# Redesigning a minibinder against dihydrofolate reductase

The target is a dihydrofolate reductase from unclassified Deltaproteobacteria, an enzyme that reduces dihydrofolate to tetrahydrofolate. Its site combines a helix and neighboring loops, with hydrophobic side chains bordered by charged ones. All structures and effects described here come from computation rather than experiment.

Target sequence: MNPILLEAVVAVDERLGIGRAGTIPWRLPADLKHFKTLTRGSQAGETHAVIMGRKTWLSLPPRFRPLEGRHNVVLTRSASWEANGTQTARTLHEGVEILSRKPDLGRVFVIGGHSVYAAAMEYGCETLHVTRVSGDHGCDVFFPEFESLYDLHFLGLPAFEGTTRYRFEIWMRKRSS

Starting binder, 79 residues: GESEEEEALDREVAALLWEGMFAMAAADGPEEHLRELIDELAGLPPEAVQRVFGRLPEGQREFLAPFIARVEARARELQ

Modelled complex:
Amino acid sequence: MNPILLEAVVAVDERLGIGRAGTIPWRLPADLKHFKTLTRGSQAGETHAVIMGRKTWLSLPPRFRPLEGRHNVVLTRSASWEANGTQTARTLHEGVEILSRKPDLGRVFVIGGHSVYAAAMEYGCETLHVTRVSGDHGCDVFFPEFESLYDLHFLGLPAFEGTTRYRFEIWMRKRSS
Amino acid sequence: GESEEEEALDREVAALLWEGMFAMAAADGPEEHLRELIDELAGLPPEAVQRVFGRLPEGQREFLAPFIARVEARARELQ
Repeated sequence: MNPILLEAVVAVDERLGIGRAGTIPWRLPADLKHFKTLTRGSQAGETHAVIMGRKTWLSLPPRFRPLEGRHNVVLTRSASWEANGTQTARTLHEGVEILSRKPDLGRVFVIGGHSVYAAAMEYGCETLHVTRVSGDHGCDVFFPEFESLYDLHFLGLPAFEGTTRYRFEIWMRKRSS
Repeated sequence: GESEEEEALDREVAALLWEGMFAMAAADGPEEHLRELIDELAGLPPEAVQRVFGRLPEGQREFLAPFIARVEARARELQ
């Protein structure tokens, strides 16, 4: 039986920062569009999934929770936590098991925060979609160090929104050889 | 005080502008949600909307310009 492959979607600053005081210190429309393009997809008959922690869920605008057109799974240890239009799981493995029963399941993305990314990497996350944002943005939450486990597969051209430089990268899990 | 009220209003506007950015870029939700956002912002003092929008980085202002134009048009309708 082949395991479900996980992909991560993340934007990081120069120190692998992903958040500051419960928010993202950069807000790049191009990165938001990139996120939608990856997680929404357009293949008929398939619905992609997004797995996130409770803090990441609460960071989404209320009108746009759940993320439409995607299976939404929130990881929380709270037995009483509920959110309309989502499924809850206590662990990443439980979340993946829930998703494995969906007949229309497409790709499965983890979208944050730190503990969910770390769990995905332990699970054997196959692909990292990394947006590199220039500068040190004073983050207090970080993406796990990954370069010893992954090979750079795609390096996008640098682009700008105002004075902020960014580029898209794809990293693939290293193969034993 | 006055400063506290202005800060609370500015936070409300900033949150709604963030929702607008998310709606335009990342969401594929119903047009009704976007209209609700526009109505909500159009109901707030225009000087607060202009103040908070003006603080945004240039790239965000350029991206949100069509959204802000709809907010301003709606605000004129409500006058």

Initially, the binder's first helix lays Trp18, Met21 and Phe22 against a target surface that includes Pro29, Leu32, Pro61 and Phe64. Binder Glu19, Glu36 and Glu40 form salt bridges with target Arg63, while binder Asp28 pairs with target Lys36 and Arg40. Each trial modifies the best design so far, called the reference. Substitutions always refer to the binder.

## Trial 1

Ala23Ile, Asp28His and Glu36Asn are predicted to destabilize the complex severely. No reliable binding mode emerges, and the reference stays. The substitutions remove the carboxylates that paired with target Lys36, Arg40 and Arg63, and add a branched side chain against target Phe64. Lost charge pairing and crowding could both contribute.

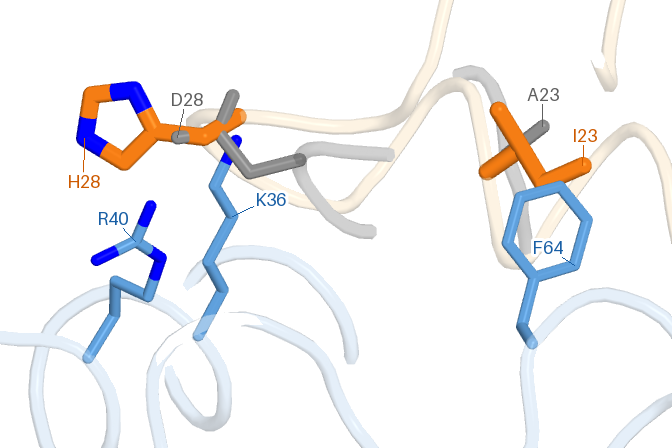
Asp28His and Ala23Ile, overlaid on the earlier pose near target Lys36, Arg40 and Phe64, with old side chains gray, new ones orange and target residues blue. Throughout, dashed lines are the polar contacts of just the one model drawn; the text goes by what most predictions agree on, which may be fewer bonds.

## Trial 2

With Ala15Glu and Met21Leu, computed binding goes up, and this becomes the reference. Glu15, on the first helix, grazes target Pro62. Leu21 keeps methionine's contact with target Leu32 but loses Pro29. Nearby, binder Trp18 gains a hydrogen bond to the target's Ser59 backbone, and binder Glu19 and Phe22 add packing. The helix may sit more snugly, though either substitution could be responsible.

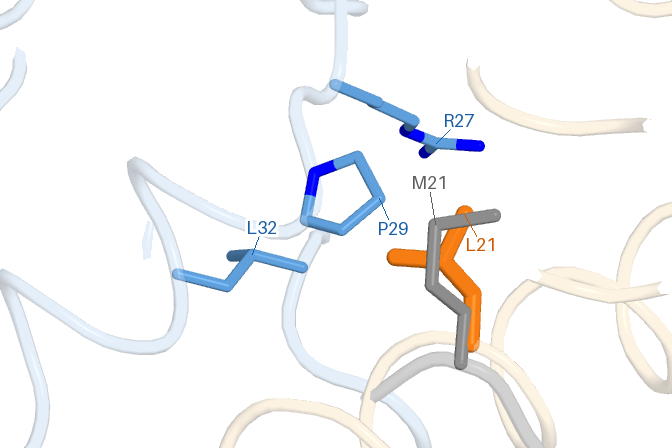
Met21Leu with target Arg27, Pro29 and Leu32.

## Trial 3

Gly1Asn and Glu12Arg leave computed binding essentially unchanged, so neither is kept. Neither the terminal residue nor position 12 in the first helix contacts the target steadily, before or after, which probably explains why even a charge reversal is tolerated.

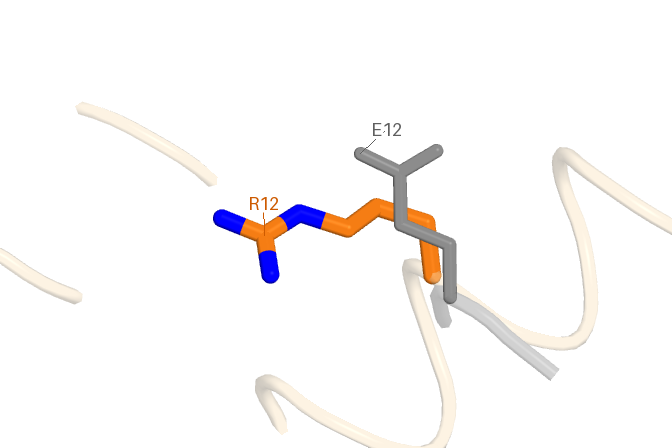
Glu12Arg, with no target residue close enough to draw.

## Trial 4

The variant carrying Ala27Leu and Glu36Arg is a far poorer predicted binder and is dropped. Leu27, in the loop after the first helix, still packs against target Phe64 but loses the backbone hydrogen bond to target Lys36. On the second helix, Arg36 puts a positive charge beside target Arg63, presumably turning attraction into repulsion.

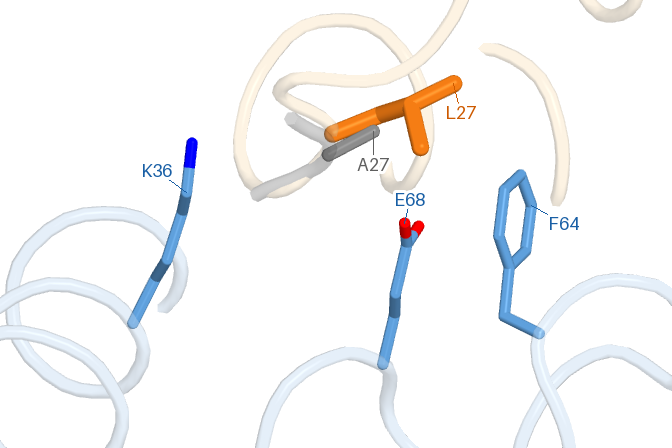
Ala27Leu with target Lys36, Phe64 and Glu68.

## Trial 5

Ala23Lys, Ala27Gly and Phe63Val are expected to give a weaker binder, and the reference stands. Lys23 retains contact with target Phe64, and Val63 with target Pro29. Gly27, however, loses both its packing on target Phe64 and its hydrogen bond to target Lys36. Hydrogen bonds to the target's Ser59 and Trp26 backbones also disappear, suggesting a loosened fit despite some new contacts.

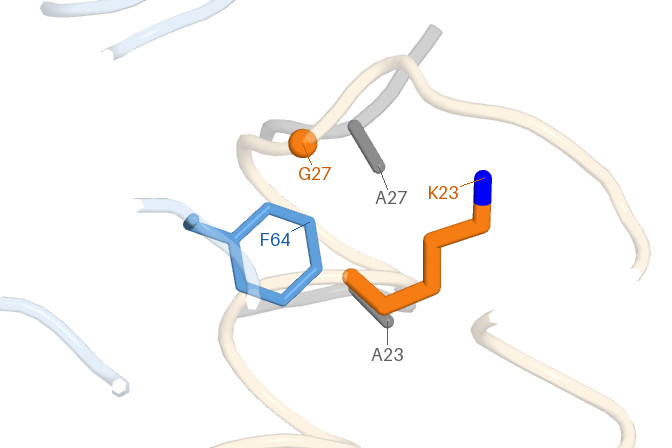
Ala27Gly and Ala23Lys with target Phe64.

## Trial 6

Computed binding falls sharply with Ala26Arg and Glu62Gln, which yield no trustworthy pose and are discarded. Binder Ala26 rested against target Leu32, whereas Glu62 only brushed target Gly162. The likelier cause is therefore the long, positive arginine, introduced against a hydrophobic surface near target Lys36.

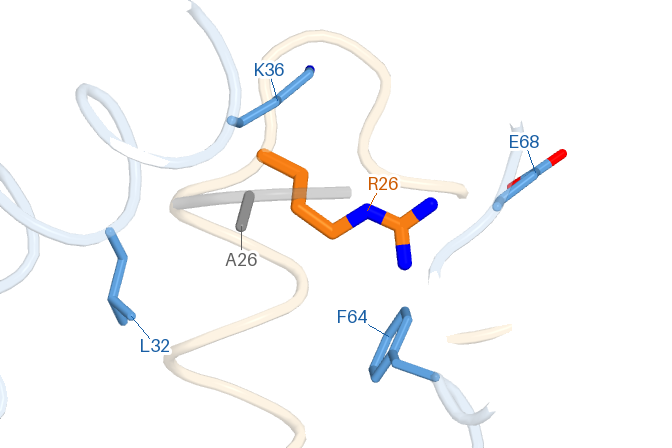
Ala26Arg, overlaid on the earlier pose, with target Leu32, Lys36, Phe64 and Glu68.

## Trial 7

Glu19Tyr, Phe22Tyr and His33Phe are predicted to destabilize the complex greatly and are not retained. The binder cannot be placed confidently. Tyr19 cannot form a salt bridge with target Arg63, and Tyr22 adds a hydroxyl to a ring that nestled among target Leu32, Pro61, Phe64 and Leu67. Phe33 also changes a partner of target Phe64, so the effects cannot be separated.

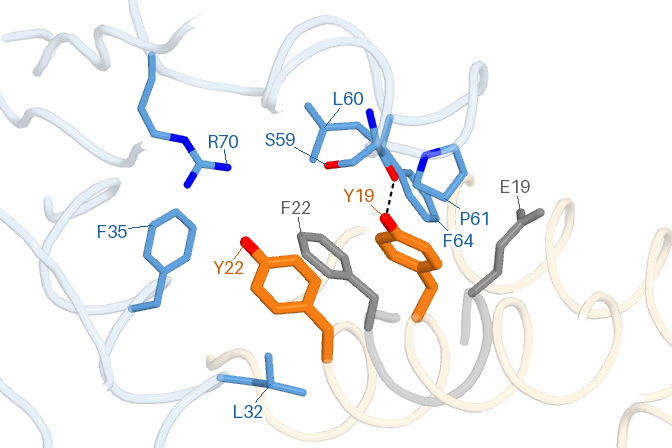
Glu19Tyr and Phe22Tyr with target residues including Leu32, Pro61 and Phe64.

## Trial 8

Phe22Val with Glu36Ala makes a much poorer predicted binder, leaving the reference in place. No dependable pose is found. Valine is hydrophobic but probably too short to span the target surface from Leu32 to Leu67, and alanine removes a salt bridge to target Arg63.

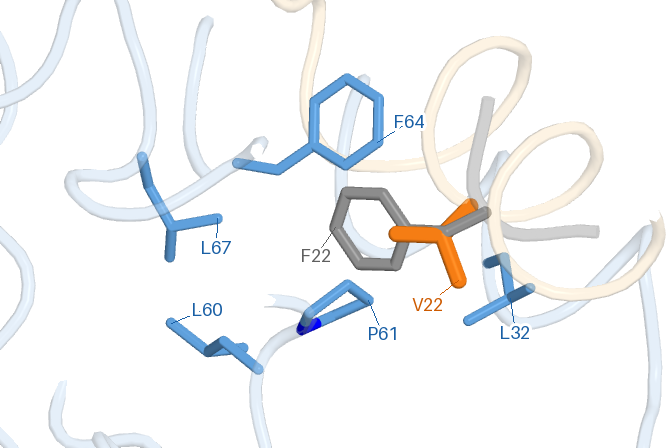
Phe22Val with target Leu32, Leu60, Pro61, Phe64 and Leu67.

## Trial 9

With Ala26Met, Leu37Val and Gly59Lys, computed binding goes down, and the variant is set aside. Met26 trades target Leu32 for Phe35 and Lys36, Val37 still contacts target Arg63, and Lys59 reaches target Glu161. Meanwhile, binder Trp18 loses its hydrogen bond to target Ser59, and binder Glu19 and Ala25 lose contacts with target prolines. A bulky residue can evidently fit at position 26, but perhaps only by shifting the first helix.

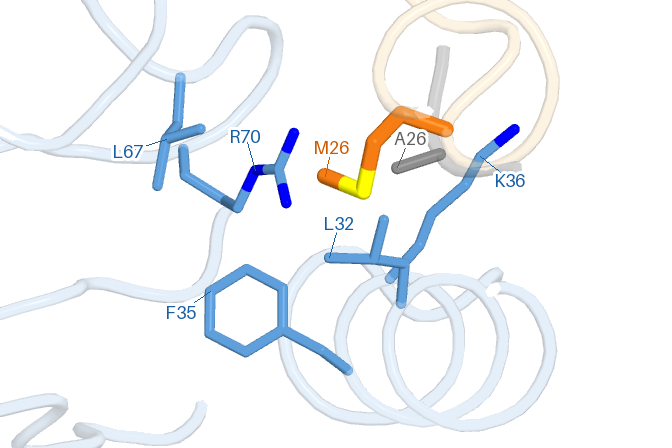
Ala26Met with target Leu32, Phe35, Lys36, Leu67 and Arg70.

## Trial 10

Phe22Gly, Glu58Arg and Phe63Leu are expected to produce a far weaker binder. None is kept, and the model settles on no convincing pose. Glycine removes the central aromatic ring and may weaken the first helix. The other substitutions alter fourth-helix residues that touched target Gly162 and Pro29, and could add to the loss.

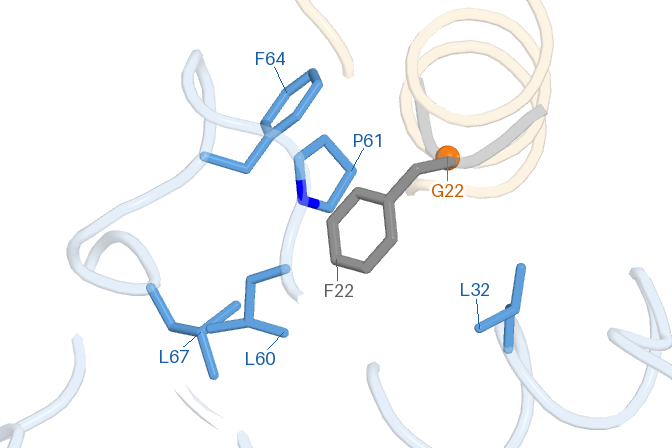
Phe22Gly, overlaid on the earlier pose, with target Leu32, Leu60, Pro61, Phe64 and Leu67.

## Trial 11

Combining Glu19Asp, Ala23Tyr and Ala26Lys drives computed binding far down, so the reference is unchanged. The binding mode becomes uncertain. Aspartate keeps the charge but may not reach target Arg63 as glutamate did. Tyrosine and lysine bring bulk where alanines sat close against target Phe64 and Leu32.

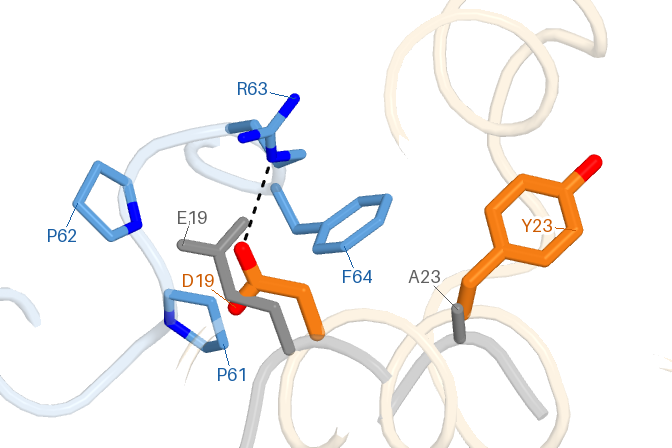
Glu19Asp and Ala23Tyr with target Pro61, Pro62, Arg63 and Phe64.

## Trial 12

Gly29Asp and Arg35Glu are predicted to stabilize the complex substantially, giving a new reference. Asp29, in the loop, only skims target Glu68, and Glu35, in the second helix, has no steady target contact. The gains appear nearby: binder Asp28 packs against target Glu68 and makes a backbone hydrogen bond with it, while binder Glu19 hydrogen-bonds to the target's Arg63 backbone. Replacing glycine may steady the loop, and added negative charge may suit this largely basic site, but neither explanation is tested alone.

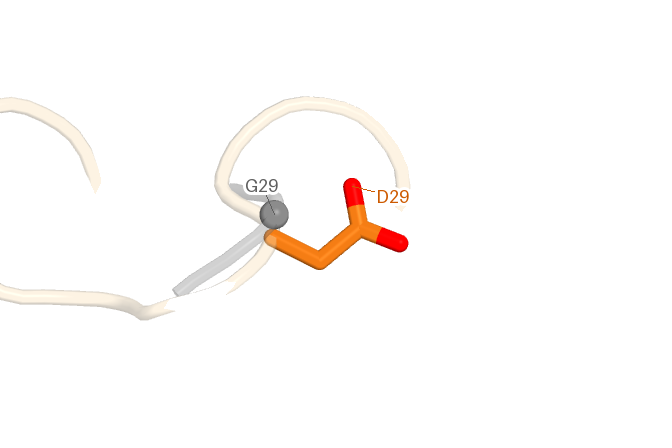
Gly29Asp, with no target residue close enough to draw.

## Trial 13

Glu19Gln and Gln60Met yield a far poorer predicted binder and are not adopted. There is no credible pose. Both substitutions roughly preserve size while changing chemistry. Gln19 lacks the charge that paired with target Arg63, and Met60 lacks the amide that presumably made the hydrogen bonds to the target's Trp26 and Arg27 backbones.

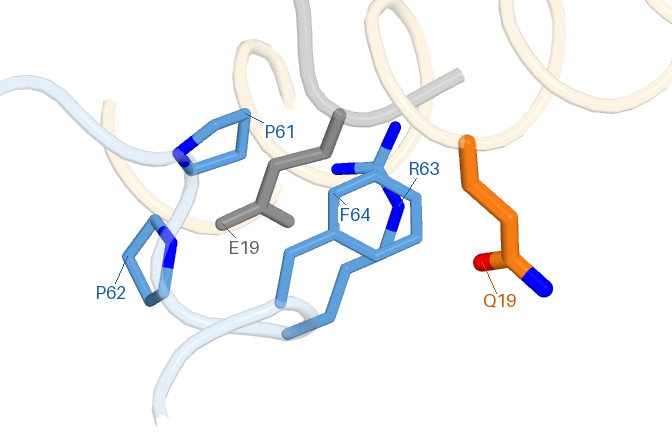
Glu19Gln with target Pro61, Pro62, Arg63 and Phe64.

## Trial 14

Phe22Gln together with Phe63Leu is predicted to destabilize the complex markedly, and the reference holds. The binder has no well-defined placement. Polar glutamine seems a poor partner for the hydrophobic patch around target Leu32 and Phe64, while Leu63 replaces a ring that covered target Pro29 and Lys33. Since a pose survived with valine at binder position 63, position 22 is the stronger suspect.

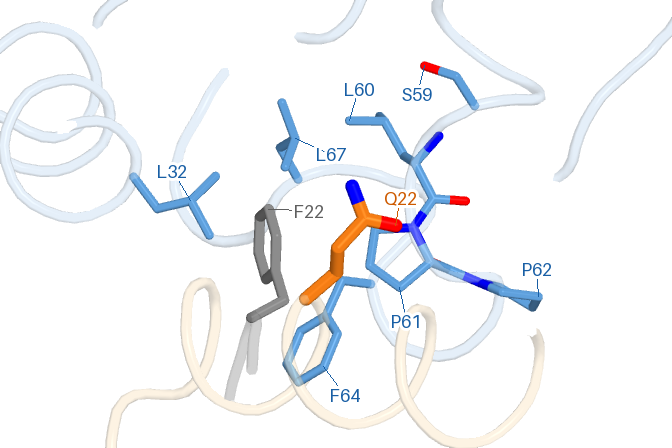
Phe22Gln, overlaid on the earlier pose, with target residues including Leu32, Pro61, Phe64 and Leu67.

## Trial 15

Ser3Asp, Gly20Ala and Pro46Thr are expected to give a stronger binder and are carried forward. None of these helical positions contacts the target steadily, so contacts do not explain the gain. Alanine favors helices more than glycine does, and aspartate suits a helix's amino end, so the benefit may lie in the binder's own fold.

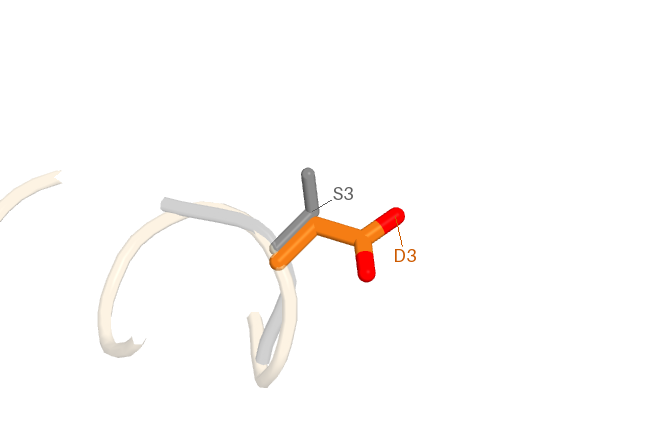
Ser3Asp, with no target residue close enough to draw.

## The resulting design

The best design carries Ser3Asp, Ala15Glu, Gly20Ala, Met21Leu, Gly29Asp, Arg35Glu and Pro46Thr. It is a far better predicted binder than the starting design, with a confidently modelled interface.

Final sequence: GEDEEEEALDREVAELLWEALFAMAAADDPEEHLEELIDELAGLPTEAVQRVFGRLPEGQREFLAPFIARVEARARELQ

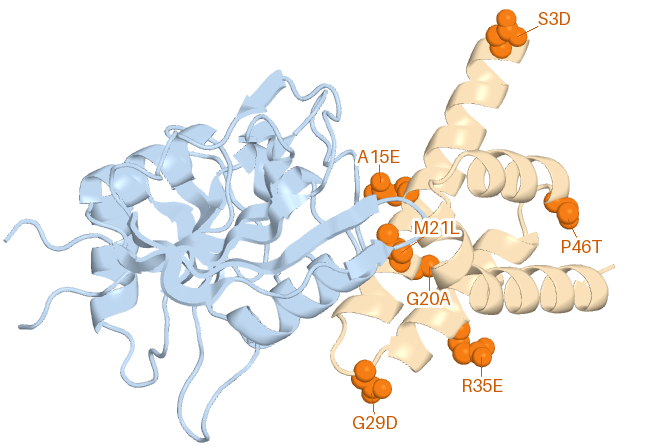
The final complex, with the target pale blue, the binder pale orange and side chains that differ from the start as orange spheres.

## What this target wants

The predictions favor a hydrophobic center on the binder's first helix: Phe22 against target Leu32, Pro61, Phe64 and Leu67, supported by Trp18 and Leu21. Small alanines at binder positions 23, 26 and 27 appear to allow a close approach.

Around this center, they favor binder Glu19, Glu36 and Glu40 facing target Arg63, and binder Asp28 facing target Lys36 and Arg40. On the binder's fourth helix, Gln60 hydrogen-bonds to the target backbone and Phe63 covers target Pro29.

Because substitutions came in groups, individual assignments remain inferences. Still, the predictions argue against shrinking Phe22 or making it polar, enlarging the close-packed alanines, and neutralizing or reversing the salt-bridging acids. They favor keeping that core and refining its surroundings with acidic or helix-friendly residues.